Client: The target is the response regulatory domain of Rhizobium meliloti DctD: SVFLIDDDRDLRKAMQQTLELAGFTVSSFASATEALAGLSADFAGIVISDIRMPGMDGLALFRKILALDPDLPMILVTGHGDIPMAVQAIQDGAYDFIAKPFAADRLVQSARRAE

The starting binder is an antibody Fv, numbered sequentially along each chain: VH: EVQLVQSGAEVKKPGESLKISCKGSGYDFTILEVGWVRQMPGKGLEWMGDILPKVSSTYYSEKFKVQVTISADKSISTAYLQWSSLKASDTAMYYCARPPTFQSFFPGYWGQGTLVTVSS VL: DIVMTQTPLSLSVTPGQPASISCRSSQSLEDSDGNNFLHWYLQKPGQSPQLLIYEASNLDEGVPDRFSGSGSGTDFTLKISRVEAEDVGVYYCMQTSQGPYTFGQGTKVEIK

Predicted structure:
Amino acid sequence: SVFLIDDDRDLRKAMQQTLELAGFTVSSFASATEALAGLSADFAGIVISDIRMPGMDGLALFRKILALDPDLPMILVTGHGDIPMAVQAIQDGAYDFIAKPFAADRLVQSARRAE
Amino acid sequence: EVQLVQSGAEVKKPGESLKISCKGSGYDFTILEVGWVRQMPGKGLEWMGDILPKVSSTYYSEKFKVQVTISADKSISTAYLQWSSLKASDTAMYYCARPPTFQSFFPGYWGQGTLVTVSS
Amino acid sequence: DIVMTQTPLSLSVTPGQPASISCRSSQSLEDSDGNNFLHWYLQKPGQSPQLLIYEASNLDEGVPDRFSGSGSGTDFTLKISRVEAEDVGVYYCMQTSQGPYTFGQGTKVEIK
Repeated sequence: SVFLIDDDRDLRKAMQQTLELAGFTVSSFASATEALAGLSADFAGIVISDIRMPGMDGLALFRKILALDPDLPMILVTGHGDIPMAVQAIQDGAYDFIAKPFAADRLVQSARRAE
Repeated sequence: EVQLVQSGAEVKKPGESLKISCKGSGYDFTILEVGWVRQMPGKGLEWMGDILPKVSSTYYSEKFKVQVTISADKSISTAYLQWSSLKASDTAMYYCARPPTFQSFFPGYWGQGTLVTVSS
Repeated sequence: DIVMTQTPLSLSVTPGQPASISCRSSQSLEDSDGNNFLHWYLQKPGQSPQLLIYEASNLDEGVPDRFSGSGSGTDFTLKISRVEAEDVGVYYCMQTSQGPYTFGQGTKVEIK
């Protein structure tokens, strides 16, 4: 099961379709706040989130997830190059970081390994 | 009842070290960020950074990143703000704060403040 | 960094009269769902700041309904419908749309 967060509607839909075709059950959200409200301490899936979003961005969401379950895999997706944010997230225990633009199979491969 | 209780006022000289504390009670200290806010005499509020105690994840405002260290000891539900070498310009009131709820990330509950005075 | 600008910086109000404080941001504080990451605090003399309004328009628990917040994007307003003596202090807006979080410079409200 996958929680997918991206404030870009078209990209969110494309990623959801890609993951569903690969066999994942996907719940998608336009905001980190709504995704966090749907997460419970016993969620056993993976989280895929855009890193740059207004308000609760992907790093802020990651810290809430660390508070819930430090072992919950999180994959962060970003556009141009906030490499320091990506490095910080990996050092804090994020599973993977994927730069936009990315191939569909890169997303699926990361999700499968995090499974 | 949620409380954040800070350590008492400090009078220090330039070059001395200092560690002030913020003890949280009435909630699960480990899962909520503890932020630090500076208020210089007669001035406004400045967000300095925060810590998530469960995993010791810290984020700093760039202005403060090399000036202070934020840490926590979750076994005693206490967050810390620390200087290795104080300057006169560090004279200020320092507040700790936590969000109102788990889903929030803005200050909701505030400590009473710790006045730090640095003078020769 | 997002710059938060408050106007006026000082306000002297006759008791029982309304007061209005403006807060402007250098960038939009609104997300794609229409949420605005702008909060208002009151620091009464000698006290810690206290949360009044979160996310532009939501009153924190226990805050009197004479306080209200409005606005979106880059322009926000705090209103007090009838200023009382206990409302004296410095009012701050704060954005949490993007790190580092930043406050406005404050608006001192006094009773004349």

Where does it sit?

Consultant: It covers a helical face that includes target L36, R63, K64 and A67, together with the neighbouring loop around P54 and G55. The heavy chain mainly meets the helices, and the light chain mainly meets the loop. All structures and binding outcomes here are predicted, not measured.

Client: What is the expected outcome of heavy-chain S57E/F105L relative to the start?

Consultant: Likely comparable, so the start remains the working design. Heavy-chain E57 keeps the backbone hydrogen bond to target R63 but loses serine's side-chain bonds to R63 and D92, and puts negative charge beside D92. Heavy-chain L105 holds target M56 and releases G55. A new salt bridge from heavy-chain E33 to target R63 may offset these costs.

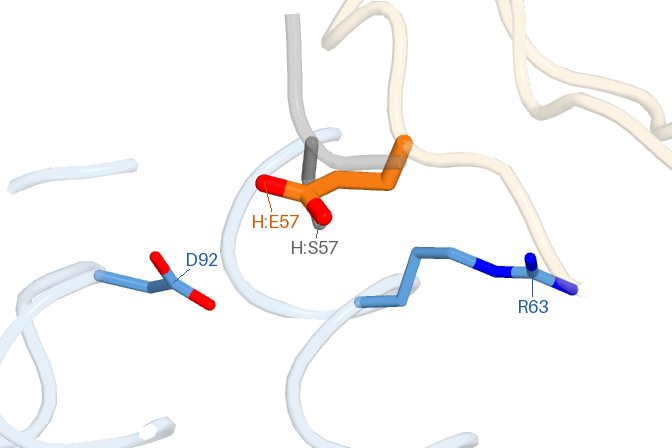
Heavy-chain S57E beside target R63 and D92, with the old side chain gray, the new one orange and target residues blue. Only one of the repeated predictions is pictured each time, with dashes for its possible hydrogen bonds; the description keeps to bonds found in a majority of the models.

Client: Would you expect heavy-chain V55R/F102Y/Q103Y with light-chain T96L to destabilise the complex?

Consultant: Yes, likely severely, so the variant is dropped. Beforehand, heavy-chain V55 rests on target L66, F102 on K64, A67 and L68, and Q103 on L36, while light-chain T96 grazes target G55. The variant cannot be placed reliably, so no new contacts explain the result. Crowding by larger side chains is one possibility.

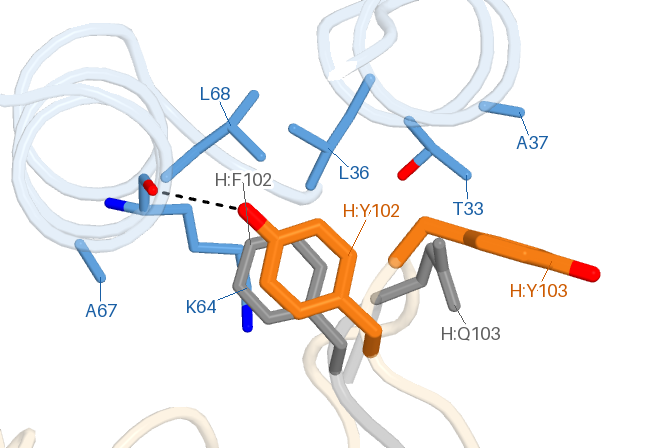
Heavy-chain F102Y/Q103Y with target L36, K64, A67 and L68.

Client: By your best estimate, does heavy-chain Q103L with light-chain T96D strengthen, weaken or preserve binding?

Consultant: Strengthens, by this estimate, and it becomes the working design. In CDR-H3, heavy-chain L103 reaches target A37 as well as L36, a nonpolar patch that plausibly suits leucine better than glutamine. Light-chain D96 makes no lasting target contact, though an indirect contribution cannot be excluded.

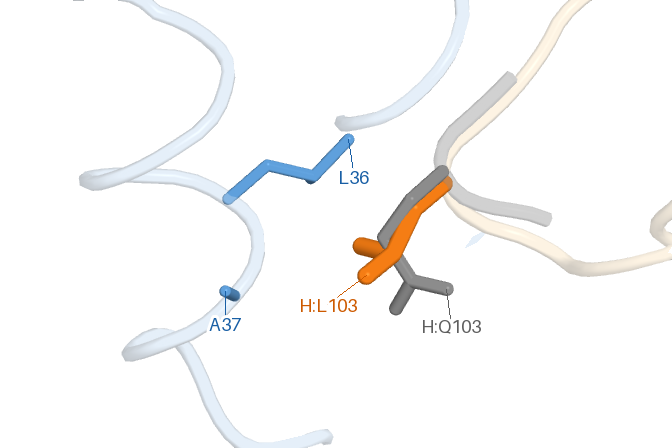
Heavy-chain Q103L with target L36 and A37.

Client: What happens to binding with heavy-chain F105I?

Consultant: It probably stays level, and the working design is unchanged. The phenylalanine lies against target M56, A60 and K64, whereas isoleucine meets only M56. The ring's wider reach appears dispensable.

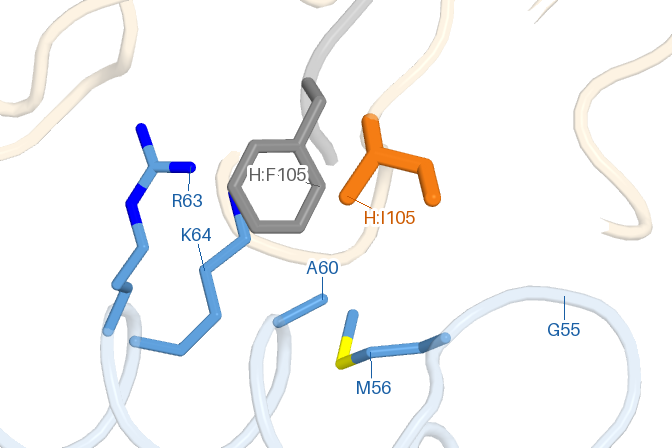
Heavy-chain F105I with target M56, A60 and K64.

Client: Is heavy-chain V55T/F102L/S104T/F105I expected to enhance or reduce affinity?

Consultant: Expected to reduce it, so it is set aside. Heavy-chain T55 and T104 keep their predecessors' contacts, and F105I is neutral alone. Suspicion therefore falls on heavy-chain L102, which retains the backbone bond to target K64 but loses the ring's packing across L36, K64, A67 and L68.

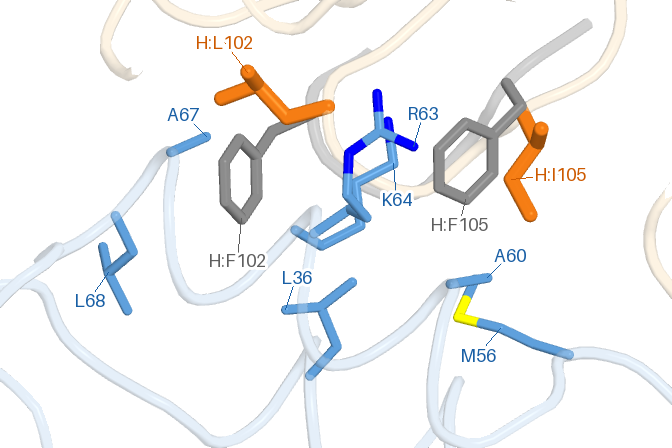
Heavy-chain F102L/F105I with target L36, M56, K64 and L68.

Client: Say whether heavy-chain S57I/F105I with light-chain D33E/Q98Y raises binding.

Consultant: It is predicted to, slightly, and all four substitutions enter the working design. Heavy-chain I57 trades a side-chain hydrogen bond for packing against target R63 and D92, while I105 again touches only M56. Light-chain Y98 lies on target M53 and P54, replacing glutamine's bonds to the loop backbone. Light-chain E33 leaves target S31 for A30, still near the like-charged E34. Added packing may narrowly outweigh the lost hydrogen bonds, but no single substitution can take the credit.

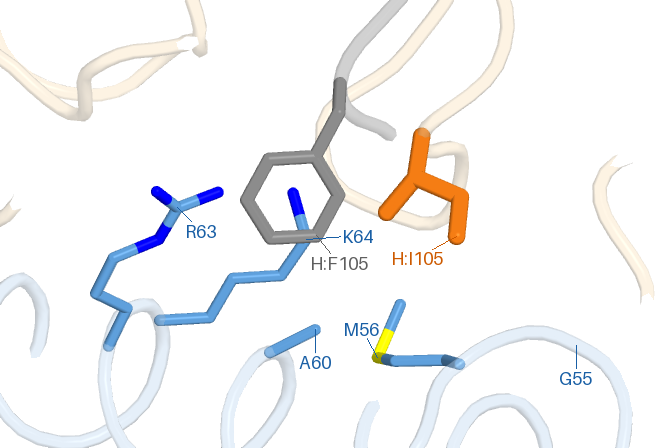
Heavy-chain F105I with target G55, M56, A60 and K64.

Client: How should heavy-chain I57V/S104T with light-chain Y98E/G99S compare with the working design?

Consultant: Likely comparable, so nothing is carried forward. Heavy-chain V57 preserves the contacts with target R63 and D92, and T104 the backbone bond to K64. Light-chain E98 gives up target M53 and P54, while S99, like glycine, finds no steady partner. The contacts do not explain why losing the tyrosine costs so little here.

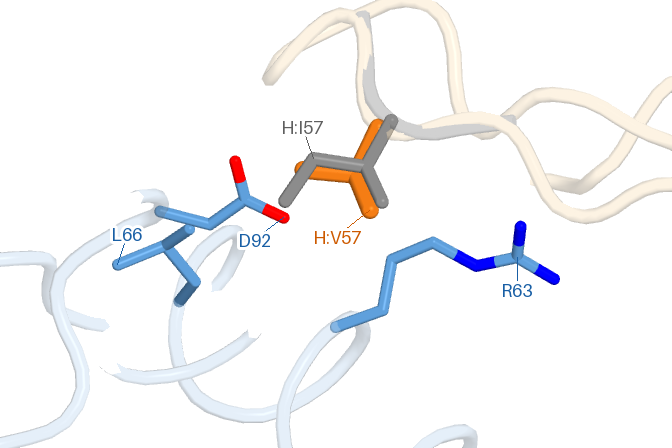
Heavy-chain I57V with target R63, L66 and D92.

Client: Would heavy-chain E33D/I57K/L103M with light-chain F37W destabilise the complex?

Consultant: Yes, it likely would, and the working design stands. The shorter heavy-chain D33 bridges to target R63 but no longer K64. Heavy-chain K57 loses its hold on target R63, perhaps through charge repulsion, while M103 still covers L36 and A37. Light-chain W37 exchanges target P54 for M56, the binder shifts, and light-chain S97 loses its backbone bond to target G55. Any of these could contribute.

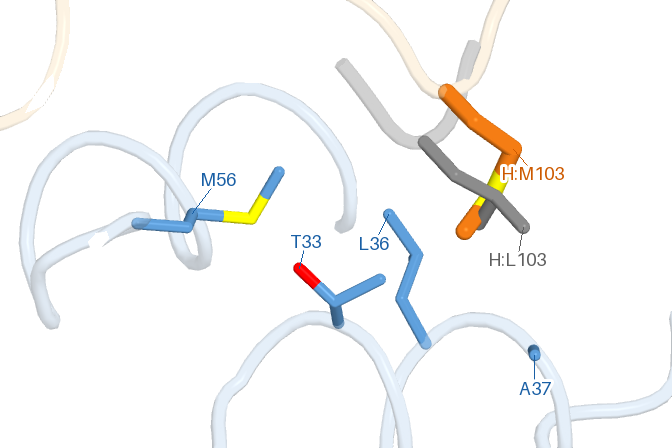
Heavy-chain L103M with target T33, L36, A37 and M56.

Client: What is your best estimate for light-chain G99N?

Consultant: It strengthens binding, by this estimate, and joins the working design. Glycine offers the target no steady contact, whereas the asparagine in CDR-L3 hydrogen-bonds to target D57. An amide is a good donor for a carboxylate. Heavy-chain D50 also gains a backbone bond to target R63. As the sole substitution, G99N accounts for the gain, possibly through both effects.

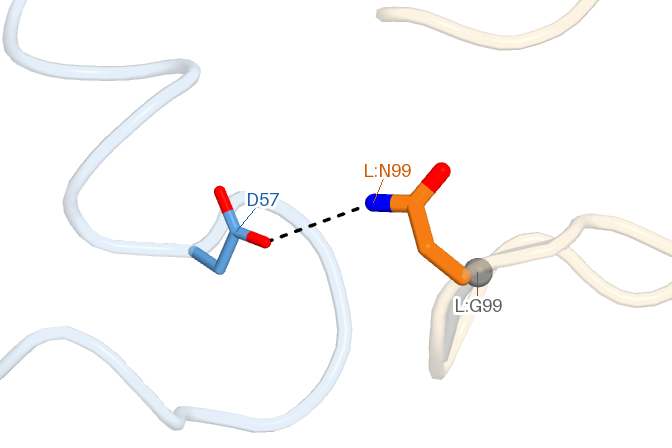
Light-chain G99N with target D57.

Client: What happens when the binder carries heavy-chain V55T/I57S/F102P with light-chain Y98Q?

Consultant: Binding probably deteriorates sharply, so this is dropped. Heavy-chain P102 keeps a backbone bond to target K64 but abandons the packing on L36, K64 and L68. Heavy-chain T55 loses target A67, and light-chain Q98 loses target M53 and P54. A new hydrogen bond from heavy-chain S57 to target D92 apparently cannot compensate for so much lost packing.

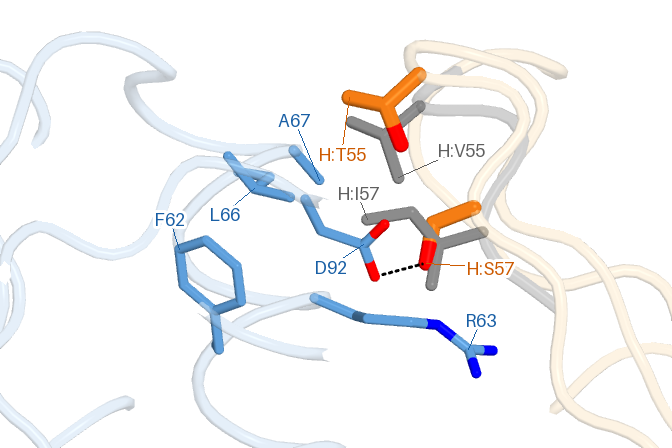
Heavy-chain V55T/I57S with target R63, L66, A67 and D92.

Client: Is heavy-chain E33D/I105W expected to be affinity-enhancing or affinity-reducing?

Consultant: Expected to be reducing, and it is not kept. The direct contacts do not show why: heavy-chain D33 still bridges to target R63 and K64, and W105 touches G55 as well as M56. However, heavy-chain D50 and S104 lose their backbone bonds to target R63 and K64, respectively. The shorter acid or the bulky indole may be displacing its neighbours.

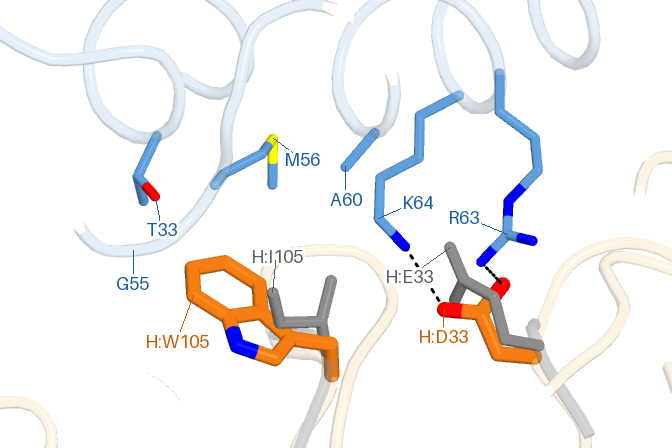
Heavy-chain E33D/I105W with target G55, M56, R63 and K64.

Client: Does heavy-chain I57S/S104T with light-chain Y98E/N99S raise binding?

Consultant: No, it is predicted to lower it, leaving the working design as it is. Light-chain S99 loses the bond to target D57, and E98 the packing on M53 and P54. Heavy-chain S57 bonds to target D92 but lets go of R63, while T104 keeps its backbone bond to K64. The cost probably comes from loosening both loop and helix contacts.

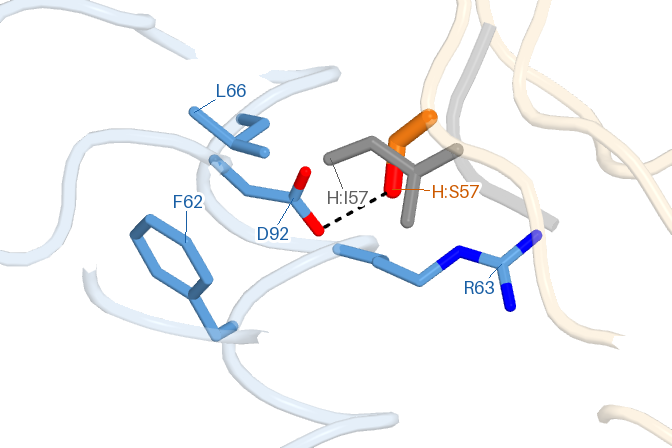
Heavy-chain I57S with target F62, R63, L66 and D92.

Client: What outcome do you expect for heavy-chain I57V with light-chain Y98E?

Consultant: Likely impaired relative to the working design, which stays. Heavy-chain V57 holds target R63 but not D92, and light-chain E98 again leaves target M53 and P54. The same pair is tolerated in the earlier variant with heavy-chain T104 and light-chain S99, so its cost seems to depend on the surrounding sequence.

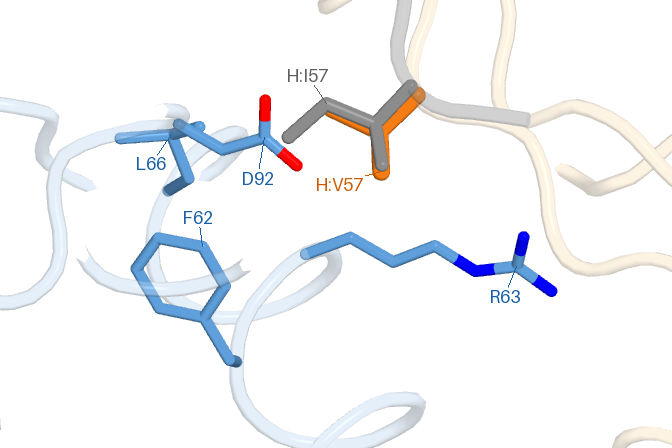
Heavy-chain I57V with target F62, R63, L66 and D92.

Client: Would you expect heavy-chain Y59D with light-chain E33W/F37H/N99Y to destabilise the complex?

Consultant: Yes, likely by a large margin, so it is rejected. Heavy-chain Y59 lies against target L59 and R63 and bonds to the L59 backbone, whereas aspartate only brushes R63. Heavy-chain E33 and D50 also lose their salt bridges to that arginine. Light-chain H37 loses target P54, and Y99 the bond to D57. Extra packing of light-chain W33 against target E34 seems small compensation.

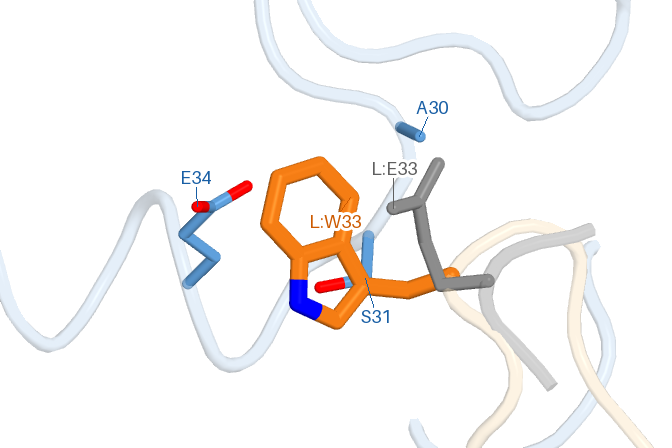
Light-chain E33W with target A30, S31 and E34.

Client: Which design is best overall?

Consultant: The one carrying heavy-chain S57I/Q103L/F105I and light-chain D33E/T96D/Q98Y/G99N. It is predicted to bind far better than the start, with a confidently modelled interface: VH: EVQLVQSGAEVKKPGESLKISCKGSGYDFTILEVGWVRQMPGKGLEWMGDILPKVSITYYSEKFKVQVTISADKSISTAYLQWSSLKASDTAMYYCARPPTFLSIFPGYWGQGTLVTVSS VL: DIVMTQTPLSLSVTPGQPASISCRSSQSLEDSEGNNFLHWYLQKPGQSPQLLIYEASNLDEGVPDRFSGSGSGTDFTLKISRVEAEDVGVYYCMQDSYNPYTFGQGTKVEIK

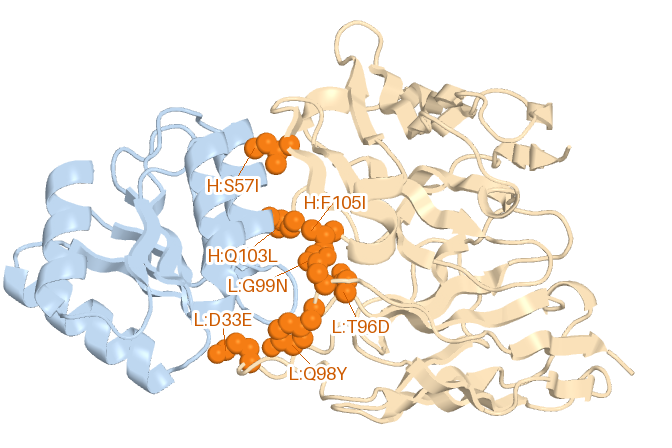
The final complex, with the target pale blue, the binder pale orange and side chains that differ from the start as orange spheres.

Client: What does this target want from a binder?

Consultant: The predictions favor acids facing target R63 and K64, supplied by heavy-chain E33 and D50, with heavy-chain I57 and Y59 packed against the arginine. Over target L36, A37 and L68 they favor nonpolar side chains, here heavy-chain F102 and L103. At heavy-chain 105, isoleucine suffices for target M56.

Along the target loop, they favor aromatic light-chain F37 and Y98 at P54, the light-chain S97 backbone bond to G55, and light-chain N99 bonding to D57. That asparagine is the only gain isolated by a single substitution.

They disfavor variants that replace heavy-chain F102, shorten heavy-chain E33, or put lysine at heavy-chain 57, aspartate at 59 or tryptophan at 105, as well as those that give up light-chain N99. These warnings come from combined substitutions, so the share of each remains uncertain.